# Review of a minibinder against a Bacillota 4Fe-4S double cluster binding domain-containing protein

The starting design was a helical minibinder of 87 residues, modelled with its second and fourth helices against a mostly helical patch of the target, a 4Fe-4S double cluster binding domain-containing protein from Bacillota.

Target sequence, possibly one domain of the protein: MSIRAKISEIVSCKADAVWSVADIAYSDYKNDFSCAIVIAQRYSYFLTEAEYDEEKYNTILLETTRNLNKKIGSLKILLDSYQIKNYVPAAVQNDEINLRVPFSFKEAAVHAGLGWIGKSDVLVTKKFGPRVRLGAILLDYPFLTCAKPIKKSFCGDCQVCIKACPDQALYGIDWKPGLTREDLIDYKLCNLKRSGFFMEYGRKSACGHCILVCPWGLSKSK

Starting design: GNMRKMARIVRRLVKKPSFREMFRLLGKMNPKDQVKFVELFVEFSKEYLKELKSKKEREMQKKYIKYYKLLLDYYKEKLRKAERRAQ

The two are predicted to dock like this:
């Protein structure tokens, strides 16, 4: 069984994830690793806006992250068994604690061809929409092919996420390569508003309204 | 007037926080009033901290003060941008 087949068995056995291999020559890790296995793990279950409860949404995120991390752990064991150099980047950006450069899972997912950046500033896959958690493992392995980056937004005229944002933080701009977070969202406002709920939740609000309303990944035709 | 009304609202919200209400009110204000409103949160939250005796309550109120200062920085920058655009 090829290494790709073994990776697919680990990641896709429950049909709850999409994955691909990204060429990471664009990244700060290009001299240490040749590529990344990038995974978009589907949310553990579907939550509608009508059913919305912040604690339920946060539980979905935690369960989805657990499922993703289990798969990443299994991939690391597989790669280690083949003596393939690998590294699992942290999900947080914290230069003061980690002496390593942050690695953007969102950018890697675009390079892996898994999706585009929506007007909501999140990765949107065709199969699951934005209802995914992203992860990656970097490795030094000569795959025959790597995915081609997605180079445009498929949001079209949709404005649903902009209307659903409780902070009105989304500018409604169509993403294209080269745009920054600051072009798409007033992230300082989004972050401050979510942080203001720390007394209610014991943490930042997970929020998620812009994600849960997105029509991509639903069974309905668009 | 308007400052007296803001002060009354802020004193209430400092003791019984409602970030939903605070942001609802901020959303109705011009940039200058937004800064003044959040300045009152910083000021009155510091005053309220002096009244608290419990170590747990005092540490929590310090977190609120830190949050309000960050919020003030955001609205001051928003006001500065609005003033540059008007020139």
């Amino acid at each position: 069984m090829s290494i790709r087949a073994k990776i697919s068995e680990i990641v896709s056995c429950k049909a709850d994830a999409v994955w691909s291999v990204a060429d990471i020559a664009y990244s700060d890790y290009k001299n240490d690793f040749s590529c990344a296995i990038v995974i978009a793990q589907r949310y553990s279950y579907f939550l509608t806006e009508a059913e919305y409860d912040e604690e339920k949404y946060n539980t979905i995120l935690l369960e989805t992250t657990r499922n993703l991390n289990k798969k990443i752990g299994s991939l690391k064991i597989l790669l280690d068994s083949y003596q393939i150099k690998n590294y699992v980047p942290a999900a947080v950006q914290n230069d003061e604690i980690n002496l390593r450069v942050p690695f953007s899972f969102k950018e890697a997912a675009v390079h892996a061809g898994l999706g585009w950046i929506g007007k909501s500033d999140v990765l949107v896959t065709k199969k699951f929409g934005p209802r995914v958690r992203l992860g990656a493992i970097l490795l030094d392995y000569p795959f025959l092919t790597c995915a081609k980056p997605i180079k445009k937004s498929f949001c079209g005229d949709c404005q649903v996420c902009i209307k659903a944002c409780p902070d009105q933080a989304l500018y409604g701009i169509d993403w294209k390569p080269g745009l920054t977070r600051e072009d798409l969202i007033d992230y300082k406002l989004c972050n401050l508003k979510r942080s203001g709920f720390f007394m209610e939740y014991g943490r930042k609000s997970a929020c998620g309204h812009c994600i849960l309303v997105c029509p991509w990944g639903l069974s309905k035709s668009k | 007037g308007n400052m007296r009304k803001m002060a009354r609202i802020v004193r209430r919200l400092v003791k019984k926080p409602s970030f939903r209400e605070m942001f609802r009110l901020l959303g109705k204000m011009n940039p200058k009033d937004q800064v003044k409103f959040v300045e009152l949160f910083v000021e009155f939250s510091k005053e309220y901290l002096k009244e608290l005796k419990s170590k747990k309550e005092r540490e929590m109120q310090k977190k609120y003060i830190k949050y309000y200062k960050l919020l003030l920085d955001y609205y001051k920058e928003k006001l500065r941008k609005a003033e540059r655009r008007a020139q």

From binder helix 2, F19 rested on target G196 and F23 on target K193. Along helix 4, M60 and Y64 met target M199, K63 met F198, Y67 and L71 lay over L192, and Y74 reached the target's loop residue D186. All structures and binding outcomes described here came from computation, and none from experiment. Each step applied substitutions to the working design, meaning the best one up to that point.

## 1. F23Q and K63I

Binder F23 had lain against target K193, and binder K63 against target F198. Predicted binding by the F23Q and K63I variant trailed far behind that of the starting design, which was kept. The variant could not be placed reliably on the target. Glutamine may have covered the lysine's hydrocarbon stem less well than a ring, but either substitution could have been responsible.

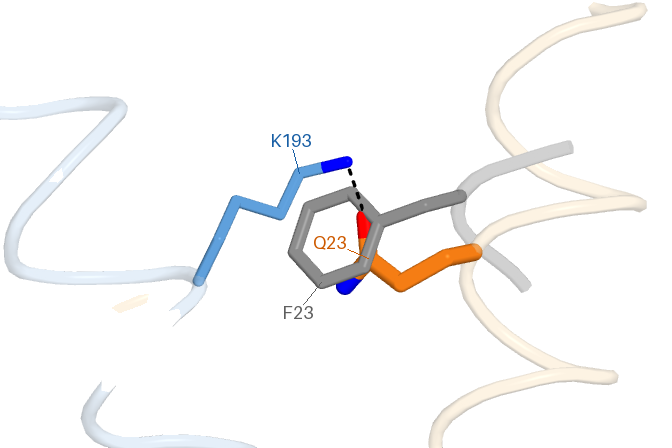
F23Q beside target K193, with the old side chain in gray, the new one in orange and the target in blue. These views use one predicted model apiece and draw its polar contacts as dashes; some don't hold up in repeat predictions, and the text doesn't count them.

## 2. M60R and Y64F

Binder M60 and Y64 had both touched target M199. Against the target, the M60R and Y64F variant was predicted to perform on par with the working design, and it was not adopted. F64 still sat on M199, while R60 only grazed it. The hydroxyl of Y64 therefore seemed dispensable, unless the two substitutions offset each other.

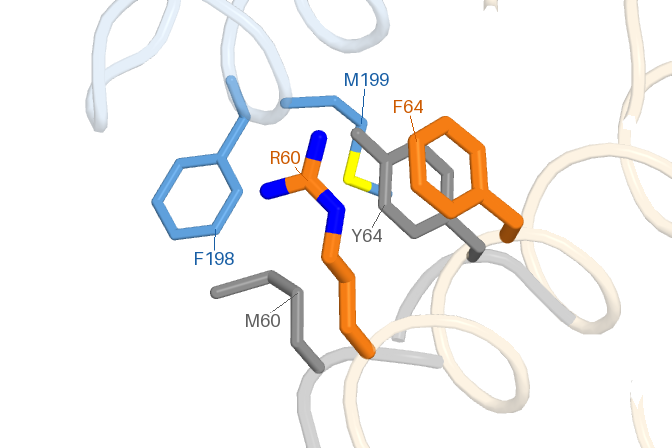
Y64F and M60R with target F198 and M199.

## 3. Y67L and Y74I

Binder Y67 had hydrogen-bonded to the backbone of target L192 and contacted L192, G196 and F198. Binder Y74 had hydrogen-bonded to target D186 and lain across D186, K188, L189 and L192. The prediction was that Y67L with Y74I greatly weakened binding, and both were dropped. No dependable bound arrangement emerged. Both new side chains were hydrophobic but lacked a ring and a hydroxyl, and this step could not divide the loss between them.

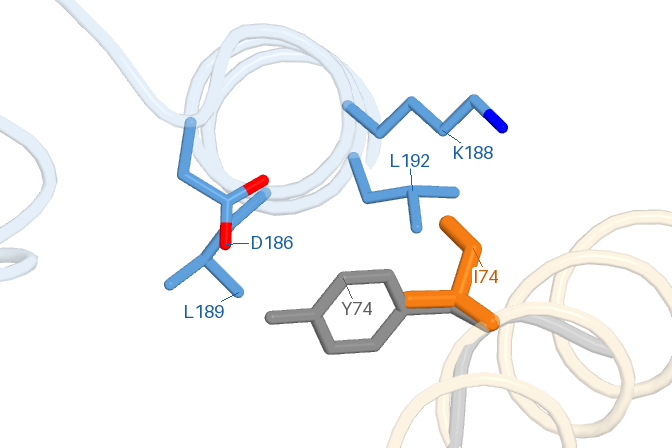
Y74I laid onto the earlier design's pose, with target D186, K188, L189 and L192.

## 4. Y74H

Y74H put a smaller, more polar ring where the binder's tyrosine had bonded to target D186. Modelled binding worsened, so the tyrosine stayed. The variant's position on the target was uncertain. Histidine can form hydrogen bonds, but it may have been too short to reach D186 while also covering target L189 and L192.

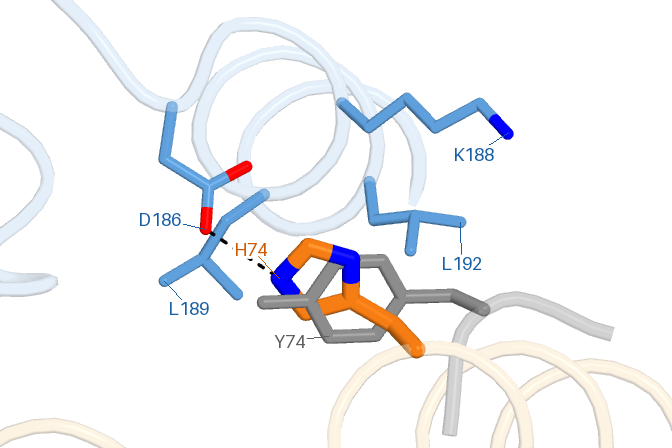
Y74H among target D186, K188, L189 and L192.

## 5. Y67L

Y67L alone replaced the binder tyrosine that had spanned target L192, G196 and F198. The outcome was a large loss of predicted binding, and the working design stood. No trustworthy contacts could be read. A glycine such as G196 leaves a shallow opening on a helix, and leucine probably fitted it less well than a flat ring, besides giving up the hydrogen bond to the target backbone.

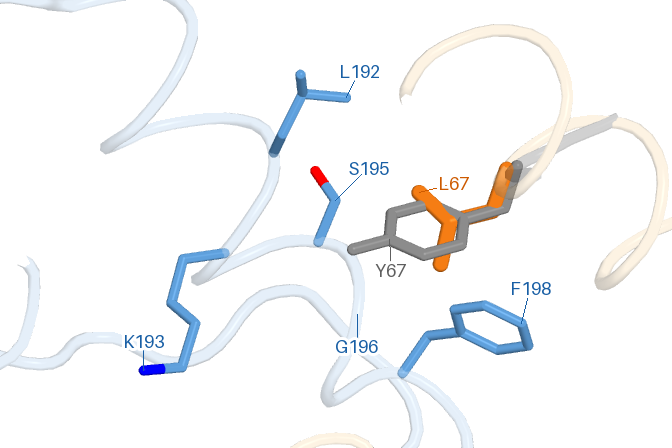
Y67L laid onto the earlier design's pose, with target L192, K193, S195, G196 and F198.

## 6. K63I and Y75I

Binder K63 had leaned on target F198, whereas binder Y75 had only brushed target L189. Computed binding with K63I and Y75I fell below that of the working design, and neither was retained. The docking was too uncertain to explain the loss. K63I had now appeared in two weaker variants, which cast suspicion on it, although it had a partner both times.

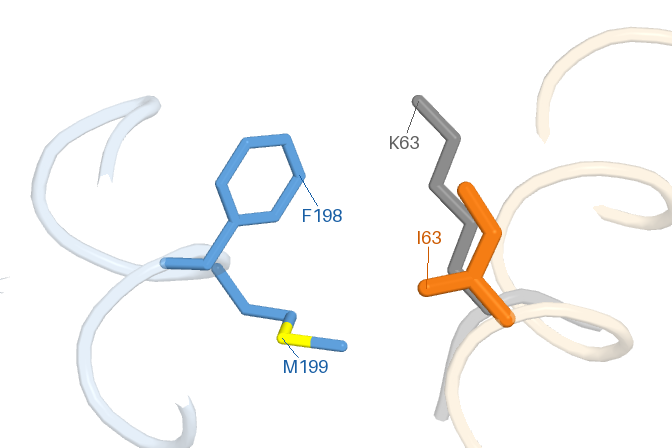
K63I next to target F198 and M199.

## 7. Y74K

Y74K placed a positive charge where the binder's ring had met target D186, K188, L189 and L192. The variant was predicted to perform far worse than the working design and was set aside. It had no well-defined placement. Lysine could in principle pair with D186, but it probably made a poor cover for the leucines and may have been repelled by target K188.

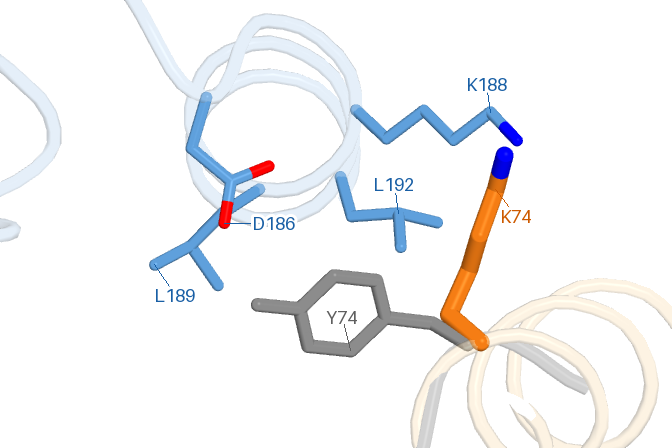
Y74K laid onto the earlier design's pose, with target D186, K188, L189 and L192.

## 8. F19S and Y74K

F19S removed the binder ring resting on target G196, and Y74K again removed the tyrosine bonded to target D186. The pair was expected to weaken binding severely and was not carried forward. The modelled complex was again unreliable. Since Y74K had produced a large loss unaided, little could be learned about serine at binder position 19.

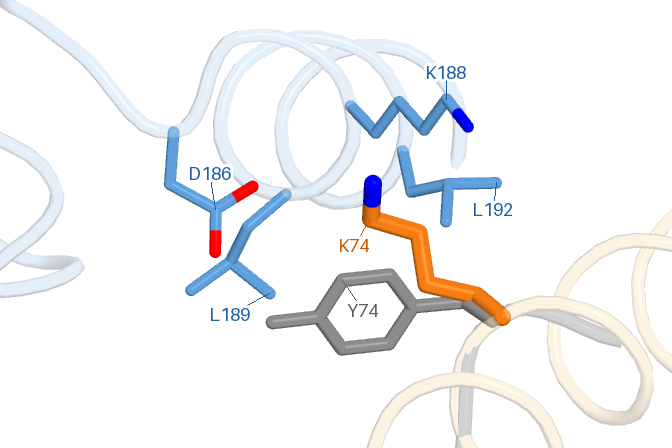
Y74K from this pair, laid onto the earlier design's pose near target D186, K188, L189 and L192.

## 9. S45A

Binder S45, on helix 3, had made no consistent contact with the target. With S45A, predicted binding held about level, and the working design kept its serine. A45 had no regular target partner either. Alanine generally favors helices, but any such benefit away from the interface did not show.

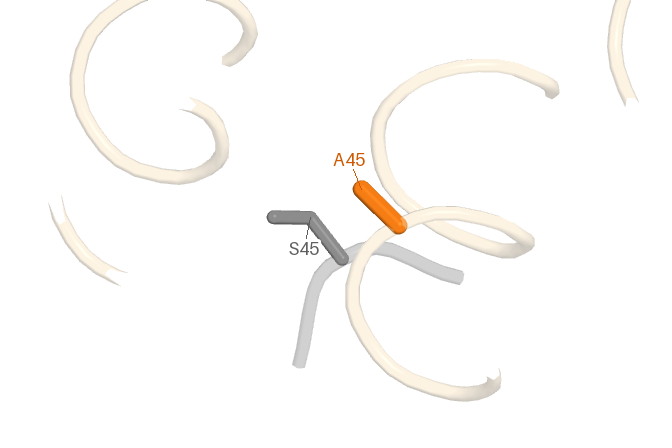
S45A, with no target residue near enough to be drawn.

## 10. Y64V

Y64V exchanged the binder tyrosine on target M199 for a small, branched side chain. The result was a gain in predicted binding, and this variant became the working design. V64 contacted both F198 and M199 of the target, and binder P17, in a loop, newly met M199. Phenylalanine here had brought no gain alongside M60R, so reduced bulk seemed a likelier cause than loss of the hydroxyl, perhaps letting the surfaces settle closer.

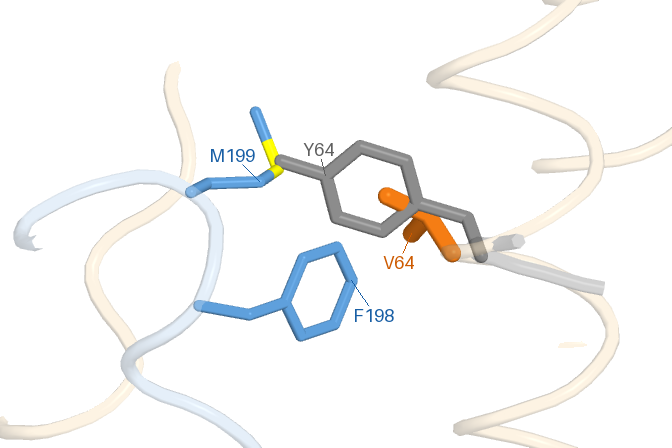
Y64V with target F198 and M199.

## 11. M60L and Y74R

In the new working design, binder M60 touched target F198 and M199, and binder Y74 kept its hydrogen bond to target D186 and its surrounding contacts. Predicted binding by the M60L and Y74R variant fell far short of that design's, and both substitutions were discarded. No credible placement was found. By analogy with lysine, arginine at position 74 was the likelier cause, though M60L was not tested separately.

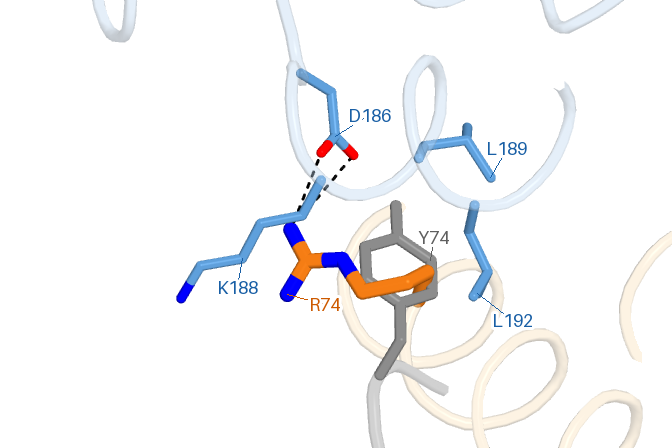
Y74R among target D186, K188, L189 and L192.

## 12. G27D and M60W

Binder G27, on helix 2, had lacked a stable target contact, while binder M60 lay on target F198 and M199. The G27D and M60W variant was predicted to perform better than the working design, and both substitutions were carried forward with Y64V.

D27 formed a salt bridge with target K193, and W60 covered F198 and M199. Elsewhere, binder F19 gained target K193 and F197 but left M199, binder Y67 gained M199, and binder K63 lost F198. The charge pair, the broad indole ring on a hydrophobic patch, or both could have supplied the gain.

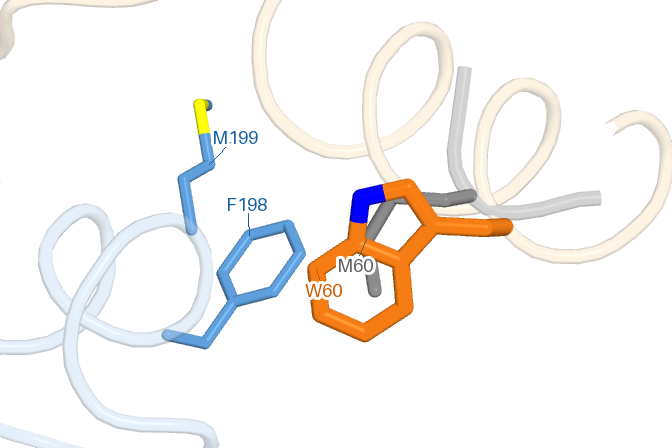
M60W beside target F198 and M199.

## 13. Y68I

Binder Y68, on helix 4, rested on target M199 in the working design. The prediction was that Y68I left binding essentially unchanged, and the tyrosine was kept. I68 made no lasting target contact, and binder V64 also lost touch with M199. The contacts did not explain why this cost so little, though other binder residues may have covered M199 well enough.

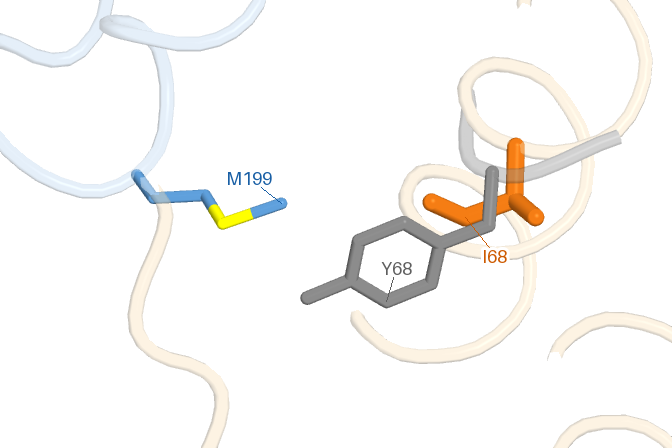
Y68I near target M199.

## 14. Y67Q

Binder Y67 by now contacted target L192, S195, G196, F198 and M199, and still hydrogen-bonded to the L192 backbone. With Y67Q, computed binding worsened sharply, and the substitution was rejected. The variant's contacts could not be assigned reliably. Glutamine offered hydrogen bonding and leucine had offered hydrophobicity, yet neither sufficed, suggesting that the site favored tyrosine's ring, its reach, or both.

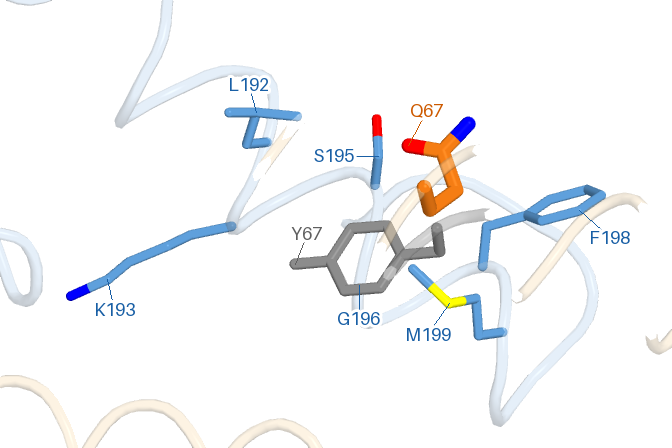
Y67Q with target L192, K193, S195, G196, F198 and M199.

## 15. F19M

Binder F19 had contacted target K193, G196 and F197, with a backbone hydrogen bond to target E200. The outcome of F19M was a large gain in predicted binding, and it joined the working design. M19 kept G196, F197 and the bond to E200, and traded K193 for target M199. Binder K63 also regained target F198. Flexible methionine may have followed this uneven surface better than a rigid ring, though these modest shifts did not fully account for the size of the gain.

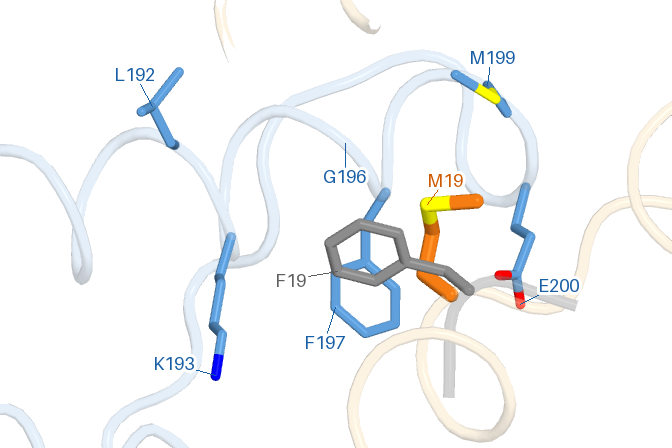
F19M with target L192, K193, G196, F197, M199 and E200.

## The resulting design and what the target favored

The best design overall carried F19M, G27D, M60W and Y64V. It was predicted to bind far better than the starting design, and its interface was modelled with confidence.

Final design: GNMRKMARIVRRLVKKPSMREMFRLLDKMNPKDQVKFVELFVEFSKEYLKELKSKKEREWQKKVIKYYKLLLDYYKEKLRKAERRAQ

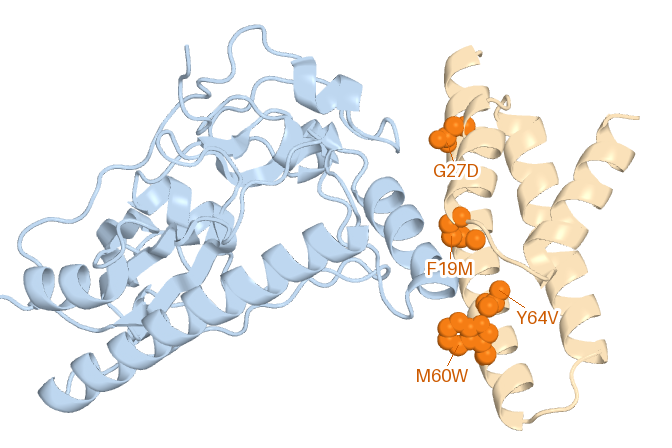
The whole final complex, with the target in pale blue, the binder in pale orange and the side chains that differ from the start as orange spheres.

Above all, the predictions favored two tyrosines on binder helix 4: Y67, lying over target G196 and bonded to the L192 backbone, and Y74, covering target L189 and L192 and bonded to D186. Around target F198 and M199 they favored a compact hydrophobic residue at binder position 64, while position 68 tolerated isoleucine. On helix 2 they favored flexible, nonpolar methionine at 19. An aspartate at 27 facing target K193 and a tryptophan at 60 were supported only as a pair.

The predictions argued against leucine or glutamine at binder position 67, and against histidine or, more strongly, lysine at 74. F23Q, K63I, Y74I and Y74R also looked risky, but appeared only alongside other substitutions. Overall, the models favored keeping both anchoring tyrosines and refining the hydrophobic fit around target G196 to M199.